# A minibinder interface on a DUF1840 protein

The starting design was a 72-residue helical minibinder that laid its first helix across strands and helices of its target, a DUF1840 domain-containing protein from Betaproteobacteria.

Target: MALVIFRSKAAADITMFAENARRIFEILGRPESPRGVITSEQVPDALQQLNAAVEEEKTQLNTGPAGTKNNEPSEPLQARGITFSQRAFPLIEMLRAAQKKGADVTWGT

Starting design: SEEEKSEAIAVLSILYIVIDLLSEYFKAGKPEEGMRIAKEIFELTKGRFSPAARIFIKKSIKALFDYFSKNN

Co-folded model of the target and the binder:
């Protein structure tokens, strides 16, 4: 049950399980590290990569085998669990704030 | 405000942790251990969140525990 805490001067700390942070790092093409930084110069690309993954999931949930068409209810939320998009939302918002303020995003043990 | 919005988003990240934790421990037939660990997570918020946010987190943990108790 290891935790990763993301920090930026642009936003309040975001906490998640290391397993969920690992999925984030995979999307960003970064090796998992107990300590690291997304520099202010890297933030726009990281944000774009995470937003693309969110949009891909939305498309799959709305039109794929696991979802239904728009206008029809899909599976109840409790049966489906927390989606990647929901789990990533707090960090995506931190990255948006960091982009606006020219700030880094860091994490460490 | 921007600060209040940022804190609310940070609170959400804590609640996702509690949901995953309680879901796992209820499935394992260990709800009391899940609650003990959720209280440890709550203690980690000390000094990092406003008093109002911590009250909301505490109430949310209890509500989530009750939800899993009724649905498992």
């Amino acid at each position: 049950m290891a935790l990763v805490i993301f920090r930026s001067k642009a936003a309040a700390d975001i906490t998640m399980f290391a397993e969920n942070a690992r999925r984030i790092f995979e999307i960003l093409g970064r090796p998992e590290s107990p300590r690291g930084v997304i520099t202010s110069e890297q933030v726009p690309d990281a944000l774009q990569q995470l937003n693309a993954a969110v949009e891909e999931e939305k498309t799959q949930l709305n039109t794929g085998p696991a979802g239904t068409k728009n206008n029809e209810p899909s599976e109840p939320l409790q049966a489906r669990g927390i989606t990647f998009s929901q789990r990533a939302f707090p960090l995506i918002e931190m990255l948006r704030a960091a982009q606006k303020k020219g700030a880094d995003v860091t994490w460490g043990t | 405000s921007e600060e209040e919005k940022s804190e609310a988003i940070a609170v959400l990240s804590i609640l996702y942790i509690v949901i995953d934790l309680l879901s796992e421990y209820f499935k394992a037939g260990k709800p009391e251990e899940g609650m003990r660990i959720a209280k440890e997570i709550f203690e980690l918020t000390k000094g990092r969140f406003s008093p109002a946010a911590r009250i909301f987190i505490k109430k949310s943990i209890k509500a989530l525990f009750d939800y899993f108790s009724k649905n498992n």

Along binder helix 1, I9, L12 and Y16 covered the target's helical stretch from Q86 to E93, while I17 rested on target L3, T15, M16 and F17. Binder S6 and S13 hydrogen-bonded to the target backbone at A12 and T15. Salt bridges joined binder D20 to target R87 and binder R48, on helix 2, to target D13.

All structures were predicted, and each outcome came from comparing computed interfaces, not from measurement. Each mutant was built on the reference, meaning the best design up to that point.

## Helix 1 and the target's helical face

The mutant L12W/Y16H/E24Q greatly underperformed the starting design in silico. W12 added target P90 to its contact with F89, but H16 kept only target I82, giving up Q86, R87 and P90. Q24 merely grazed target M1. Losing the tyrosine's broad coverage was a plausible cause, though not an isolated one.

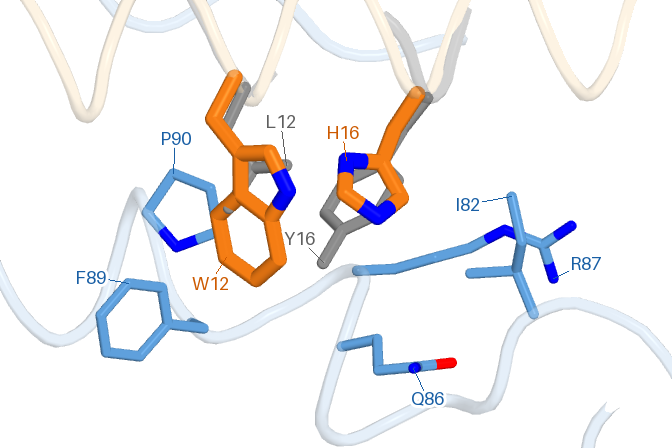
Y16H and L12W near target I82, Q86, R87, F89 and P90, with old side chains gray, new ones orange and target residues blue. These views use one predicted model apiece and draw its polar contacts as dashes; the text follows the consensus of the predictions, so the two can differ.

S1D/S13F/Y16D also underperformed by a wide margin, and could not be placed reliably on the target. S1 had made no lasting contact, whereas S13 and Y16 had both lain against target P90. A bulky ring at 13, a charge at 16 or both may have disrupted the fit.

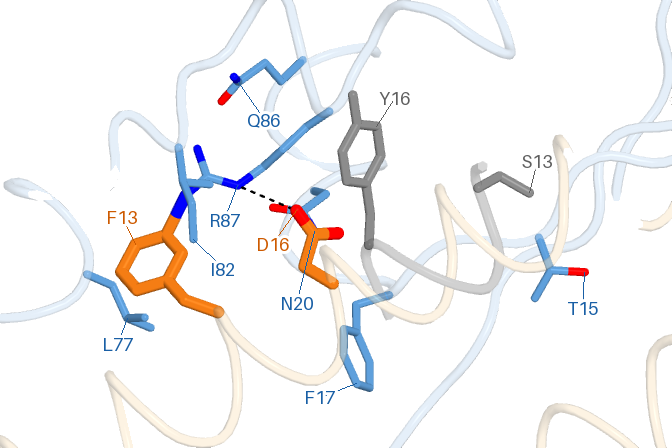
Y16D and S13F with target T15, F17, I82, Q86 and R87.

With I14F/D20E/S23F, the binder underperformed severely. E20 preserved the salt bridge to target R87 and added a hydrogen bond to target N20, but binder Y16 lost its packing against R87. Neither new phenylalanine found a steady partner, so their bulk added no evident interface.

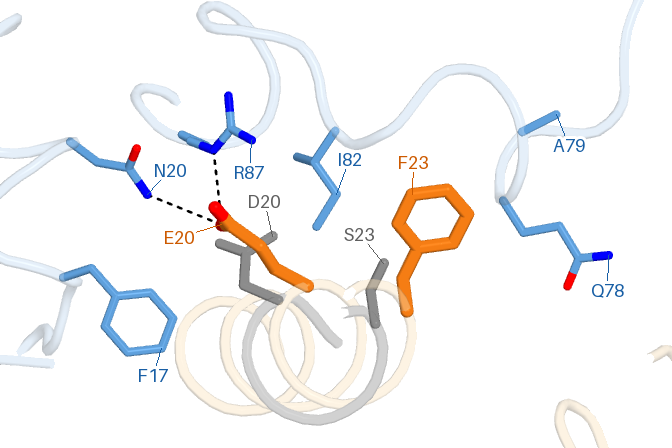
D20E and S23F with target F17, N20, I82 and R87.

K5R ran about level with the reference and was not kept. The lysine had no consistent contact, while the arginine formed a salt bridge with target E93. Such pairs often gain little when water competes for the charges.

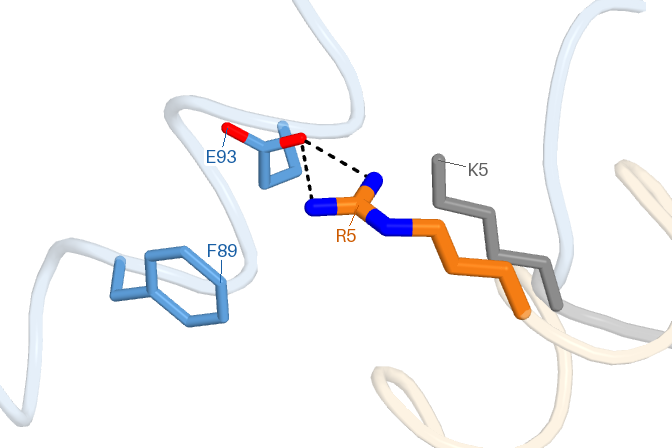
K5R beside target F89 and E93.

L12A underperformed in silico. The leucine had leaned on target F89, which alanine no longer reached, suggesting that this hydrophobic contact was useful in the starting design.

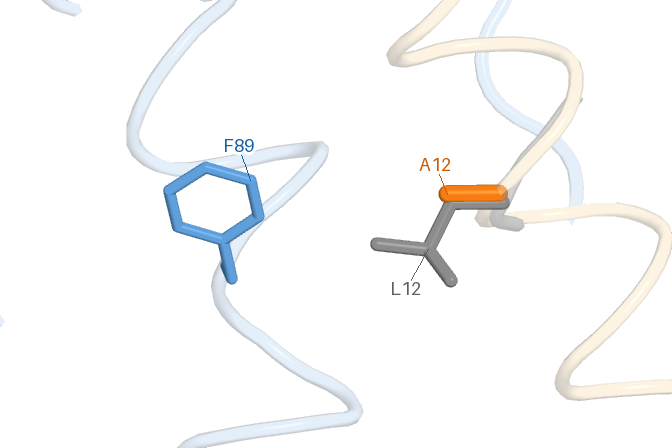
L12A beside target F89.

## Helix 1 along the target's strands

The combination I14M/I19D/L21M underperformed heavily. M14 settled onto target T15, but M21 left target M1, and D19 put a carboxylate against hydrophobic target I82. Binder S13 also lost its backbone hydrogen bond to target T15. Either the misplaced charge or the missing bond could have been costly.

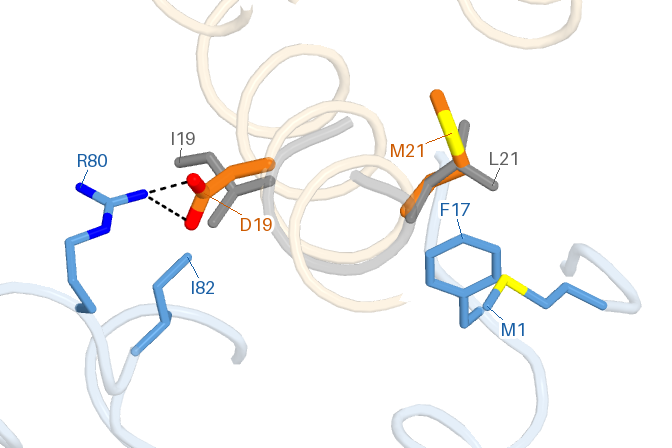
I19D and L21M with target M1, F17, R80 and I82.

I17V outperformed the starting design in silico and became the reference. Valine retained the isoleucine's contacts with target L3, T15, M16 and F17. Binder S13 gained packing on target I14, and binder I14 on target T15, while binder L21 and Y25 left target M1. The smaller side chain probably let the helix sit closer to the strand.

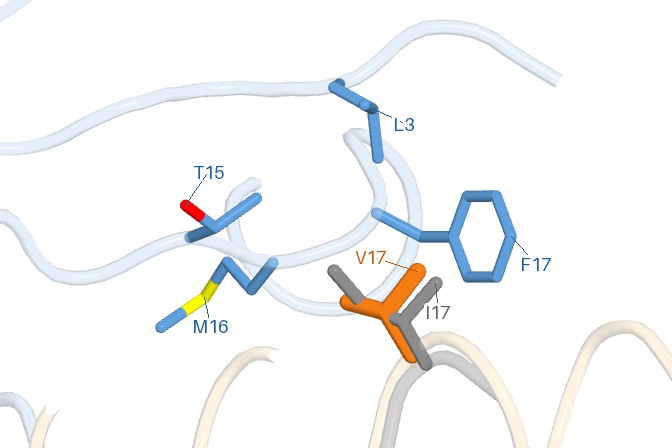
I17V against target L3, T15, M16 and F17.

At the same position, V17D greatly underperformed the new reference. Aspartate traded packing on target L3 and T15 for hydrogen bonds to the target's F17 backbone and N20, and a salt bridge to its R87. These apparently did not repay the cost of bringing a charge into a largely hydrophobic site.

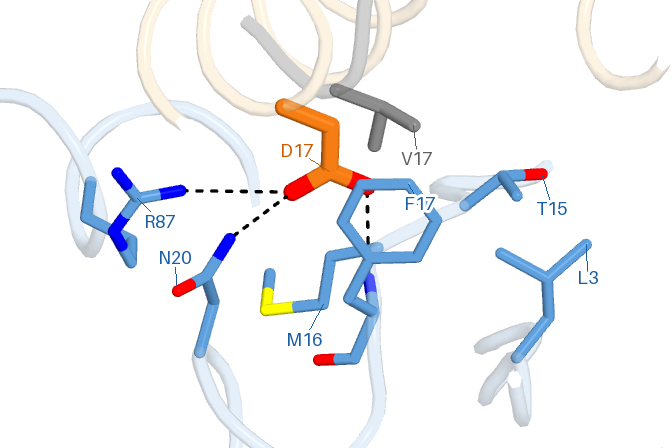
V17D among target L3, T15, M16, F17, N20 and R87.

A10L underperformed drastically, leaving the binder's placement uncertain. The alanine had nestled against A12 in a target loop, where there was probably too little room for leucine.

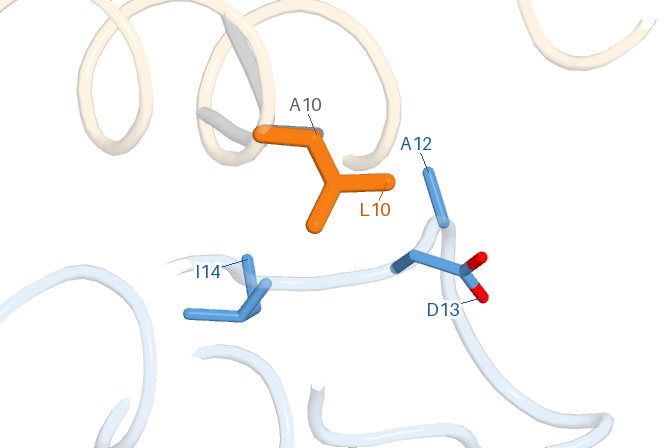
A10L laid onto the earlier design's pose, near target A12, D13 and I14.

Y16F/L21I/K58L roughly matched the reference and was not carried forward. F16 covered target I82, Q86, R87 and P90 just as tyrosine had, and I21 stayed on target F17. Position 58, on binder helix 3, remained out of contact. The ring at 16 thus seemed to matter more than its hydroxyl.

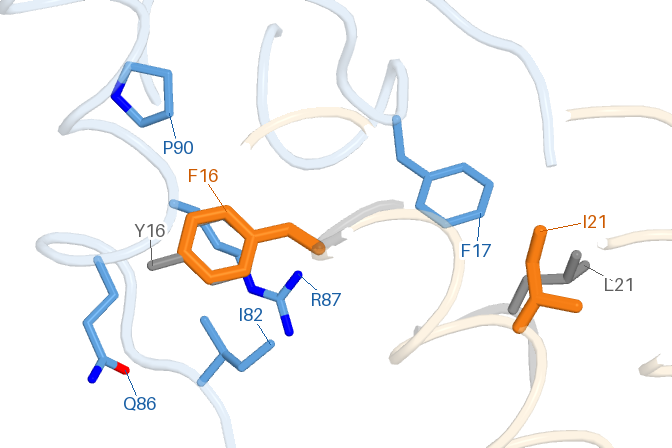
Y16F and L21I with target F17, I82, Q86, R87 and P90.

The single change S13K underperformed by a large margin and yielded no dependable complex. Serine had fitted against target I14 and P90 while bonding to the target's T15 backbone. A long, charged side chain was presumably hard to accommodate there.

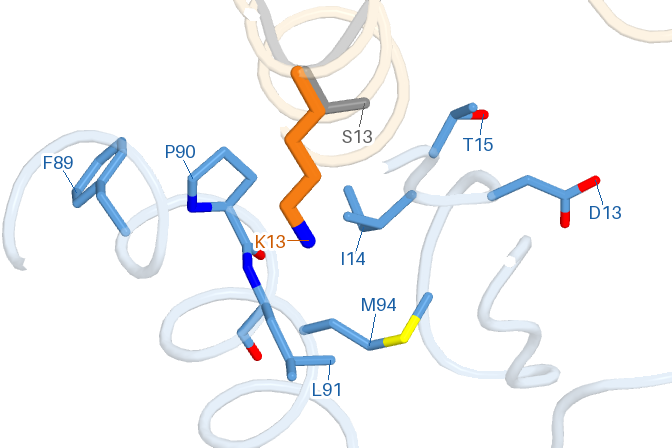
S13K laid onto the earlier design's pose, among target I14, T15, P90, L91 and M94.

## Helices 2 and 3 and the middle of helix 1

A52S, on binder helix 3, made no appreciable difference in silico and was left behind. Neither alanine nor serine engaged the target.

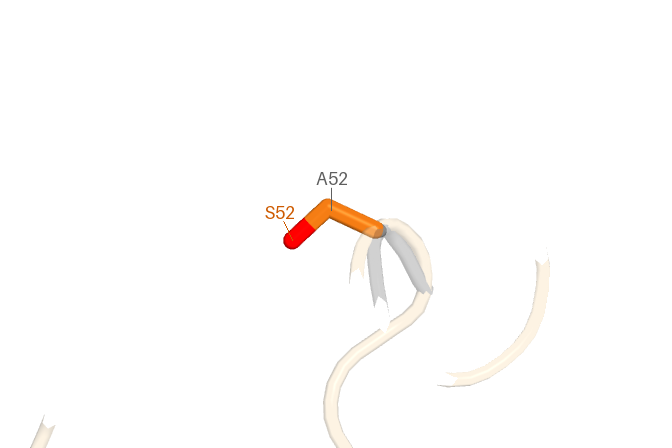
A52S, with no target residue near enough to be drawn.

The mutant I9A/I19V/R48I underperformed the reference. A9 held target P90 but lost F89 and E93, while V19 still met target I82. I48 gave up the arginine's packing on target I5 and its salt bridge to target D13. The losses at either 9 or 48 could have accounted for the decline.

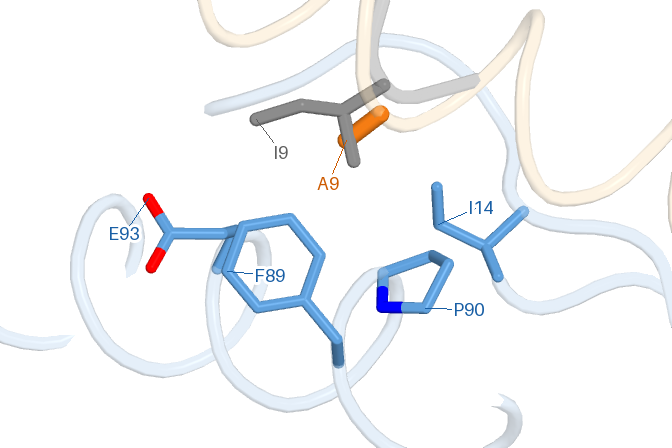
I9A with target I14, F89, P90 and E93.

S13T underperformed in silico as well. Threonine kept the serine's hydrogen bond and packing, and also pressed on target T15, but binder Y16 came off target P90. Together with the lysine result, this suggested a site where even an extra methyl group disturbed the fit.

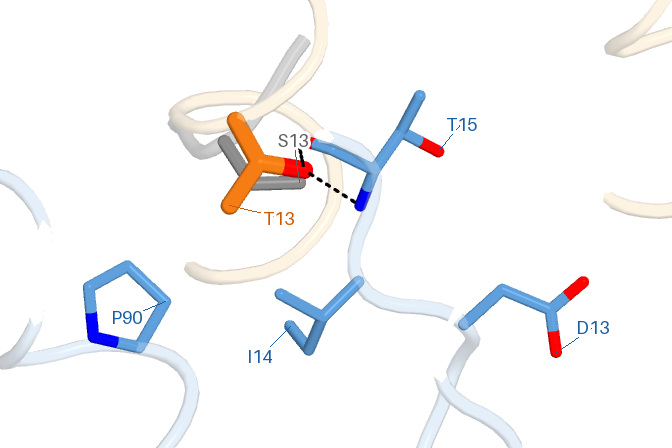
S13T among target D13, I14, T15 and P90.

When I14E, L44M and R48Y were combined, the design underperformed sharply. M44 packed against target L3, but binder V17 lost that residue, and E14 only skimmed target T15, where isoleucine had packed. Y48 replaced the salt bridge to target D13 with packing and hydrogen-bonded to target R7. The charge introduced at 14 and the one removed at 48 were both possible causes.

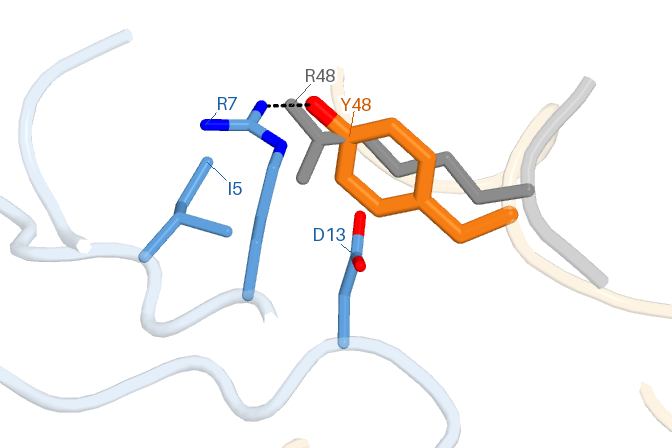
R48Y with target I5, R7 and D13.

I14V/S23A/T45V outperformed the reference in silico, and all three changes were carried forward. V14 eased off target T15, V45 on helix 2 came into light contact with it, and position 23 stayed clear of the target. Binder I41 gained target L3, while binder I9 lost target F89. These small shifts did not clearly explain the gain.

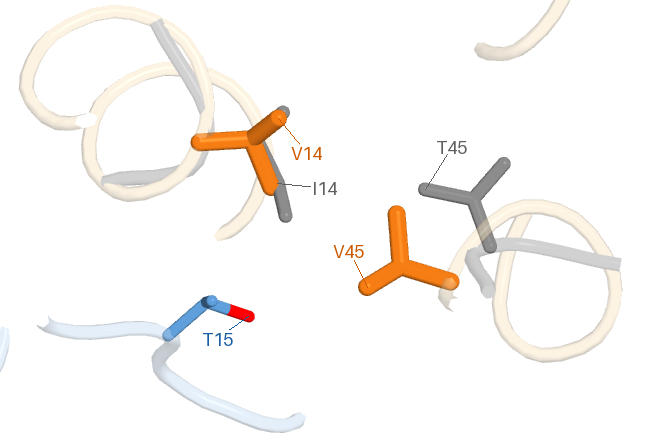
I14V and T45V beside target T15.

For L44K, the result was essentially a tie, and the reference stood. Lysine brushed target L3 as lightly as leucine had, consistent with a tolerant position at the rim.

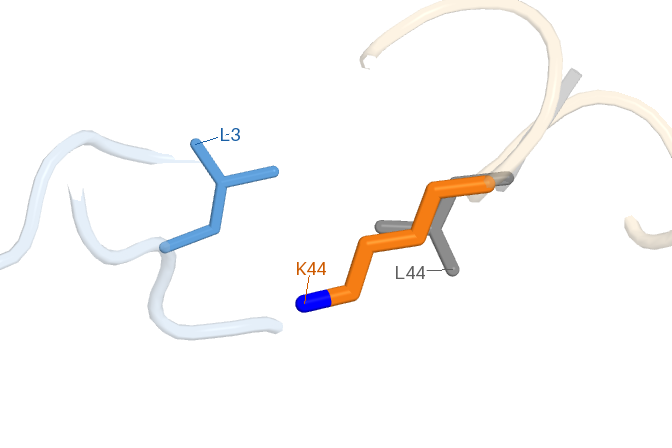
L44K beside target L3.

## The target surface from I82 to E93

K5R/I9L/L22F outperformed the reference in silico and replaced it. R5 kept the salt bridge that K5 had by then formed with target E93, and also packed against that residue. L9 added target F89 to its contacts with P90 and E93, as binder L12 let go of F89. Position 22 stayed off the target. Closer packing on the target helix may have helped, but no single change could be credited, and K5R alone had been neutral in the starting design.

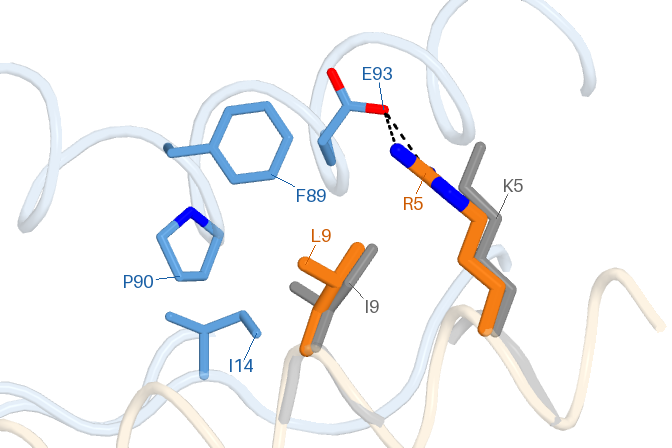
I9L and K5R with target I14, F89, P90 and E93.

Against that reference, Y16Q/I19L/V45K underperformed greatly. Q16 retained target I82 and hydrogen-bonded to the target's Q86 backbone, but lost the ring's packing on Q86, R87 and P90. L19 stayed on target I82. Where valine had made only glancing contacts, K45 paired with target D13 but approached the like charge of target R7. The result fitted a need for the ring at 16, though repulsion may have contributed.

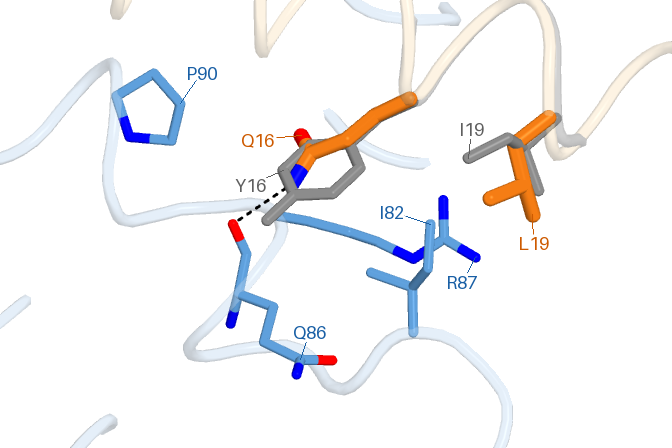
Y16Q and I19L with target I82, Q86, R87 and P90.

## The whole interface

The best design carried K5R, I9L, I14V, I17V, L22F, S23A and T45V. It far outperformed the starting design in silico, and its interface was predicted with confidence.

Final design: SEEERSEALAVLSVLYVVIDLFAEYFKAGKPEEGMRIAKEIFELVKGRFSPAARIFIKKSIKALFDYFSKNN

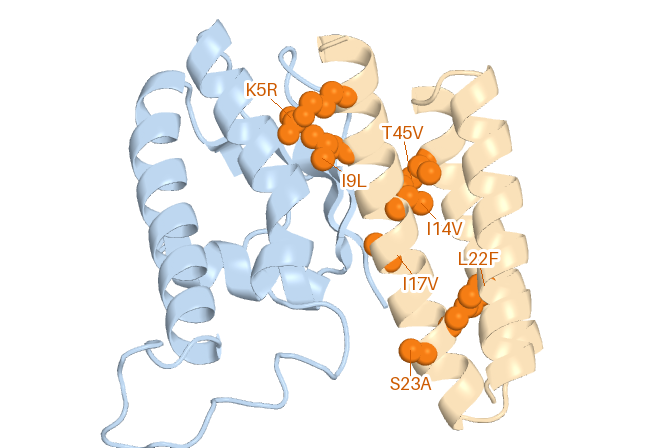
The final complex, with the target pale blue, the binder pale orange and side chains that differ from the start as orange spheres.

The predictions favored small side chains where binder helix 1 met the target's loop and strand: alanine at 10, serine at 13 bonding to the target's T15 backbone, and valine at 17. Facing the target helix, they favored tyrosine or phenylalanine at 16 and a sizable aliphatic residue at 9, with leucine at 9 or 12 covering target F89. A hydrophobic residue at 19 rested on target I82.

Around this core, the best design kept binder S6 bonded to the target's A12 backbone, and paired binder E2, R5, D20 and R48 with target K101, E93, R87 and D13, respectively. The individual value of these pairs was not established.

The predictions disfavored added bulk at binder positions 10 and 13 and aspartate at 17. Mutants with several changes also argued, less directly, against polar replacements at 16 and acidic residues at 14 or 19. New hydrogen bonds and salt bridges did not rescue mutants that gave up central packing.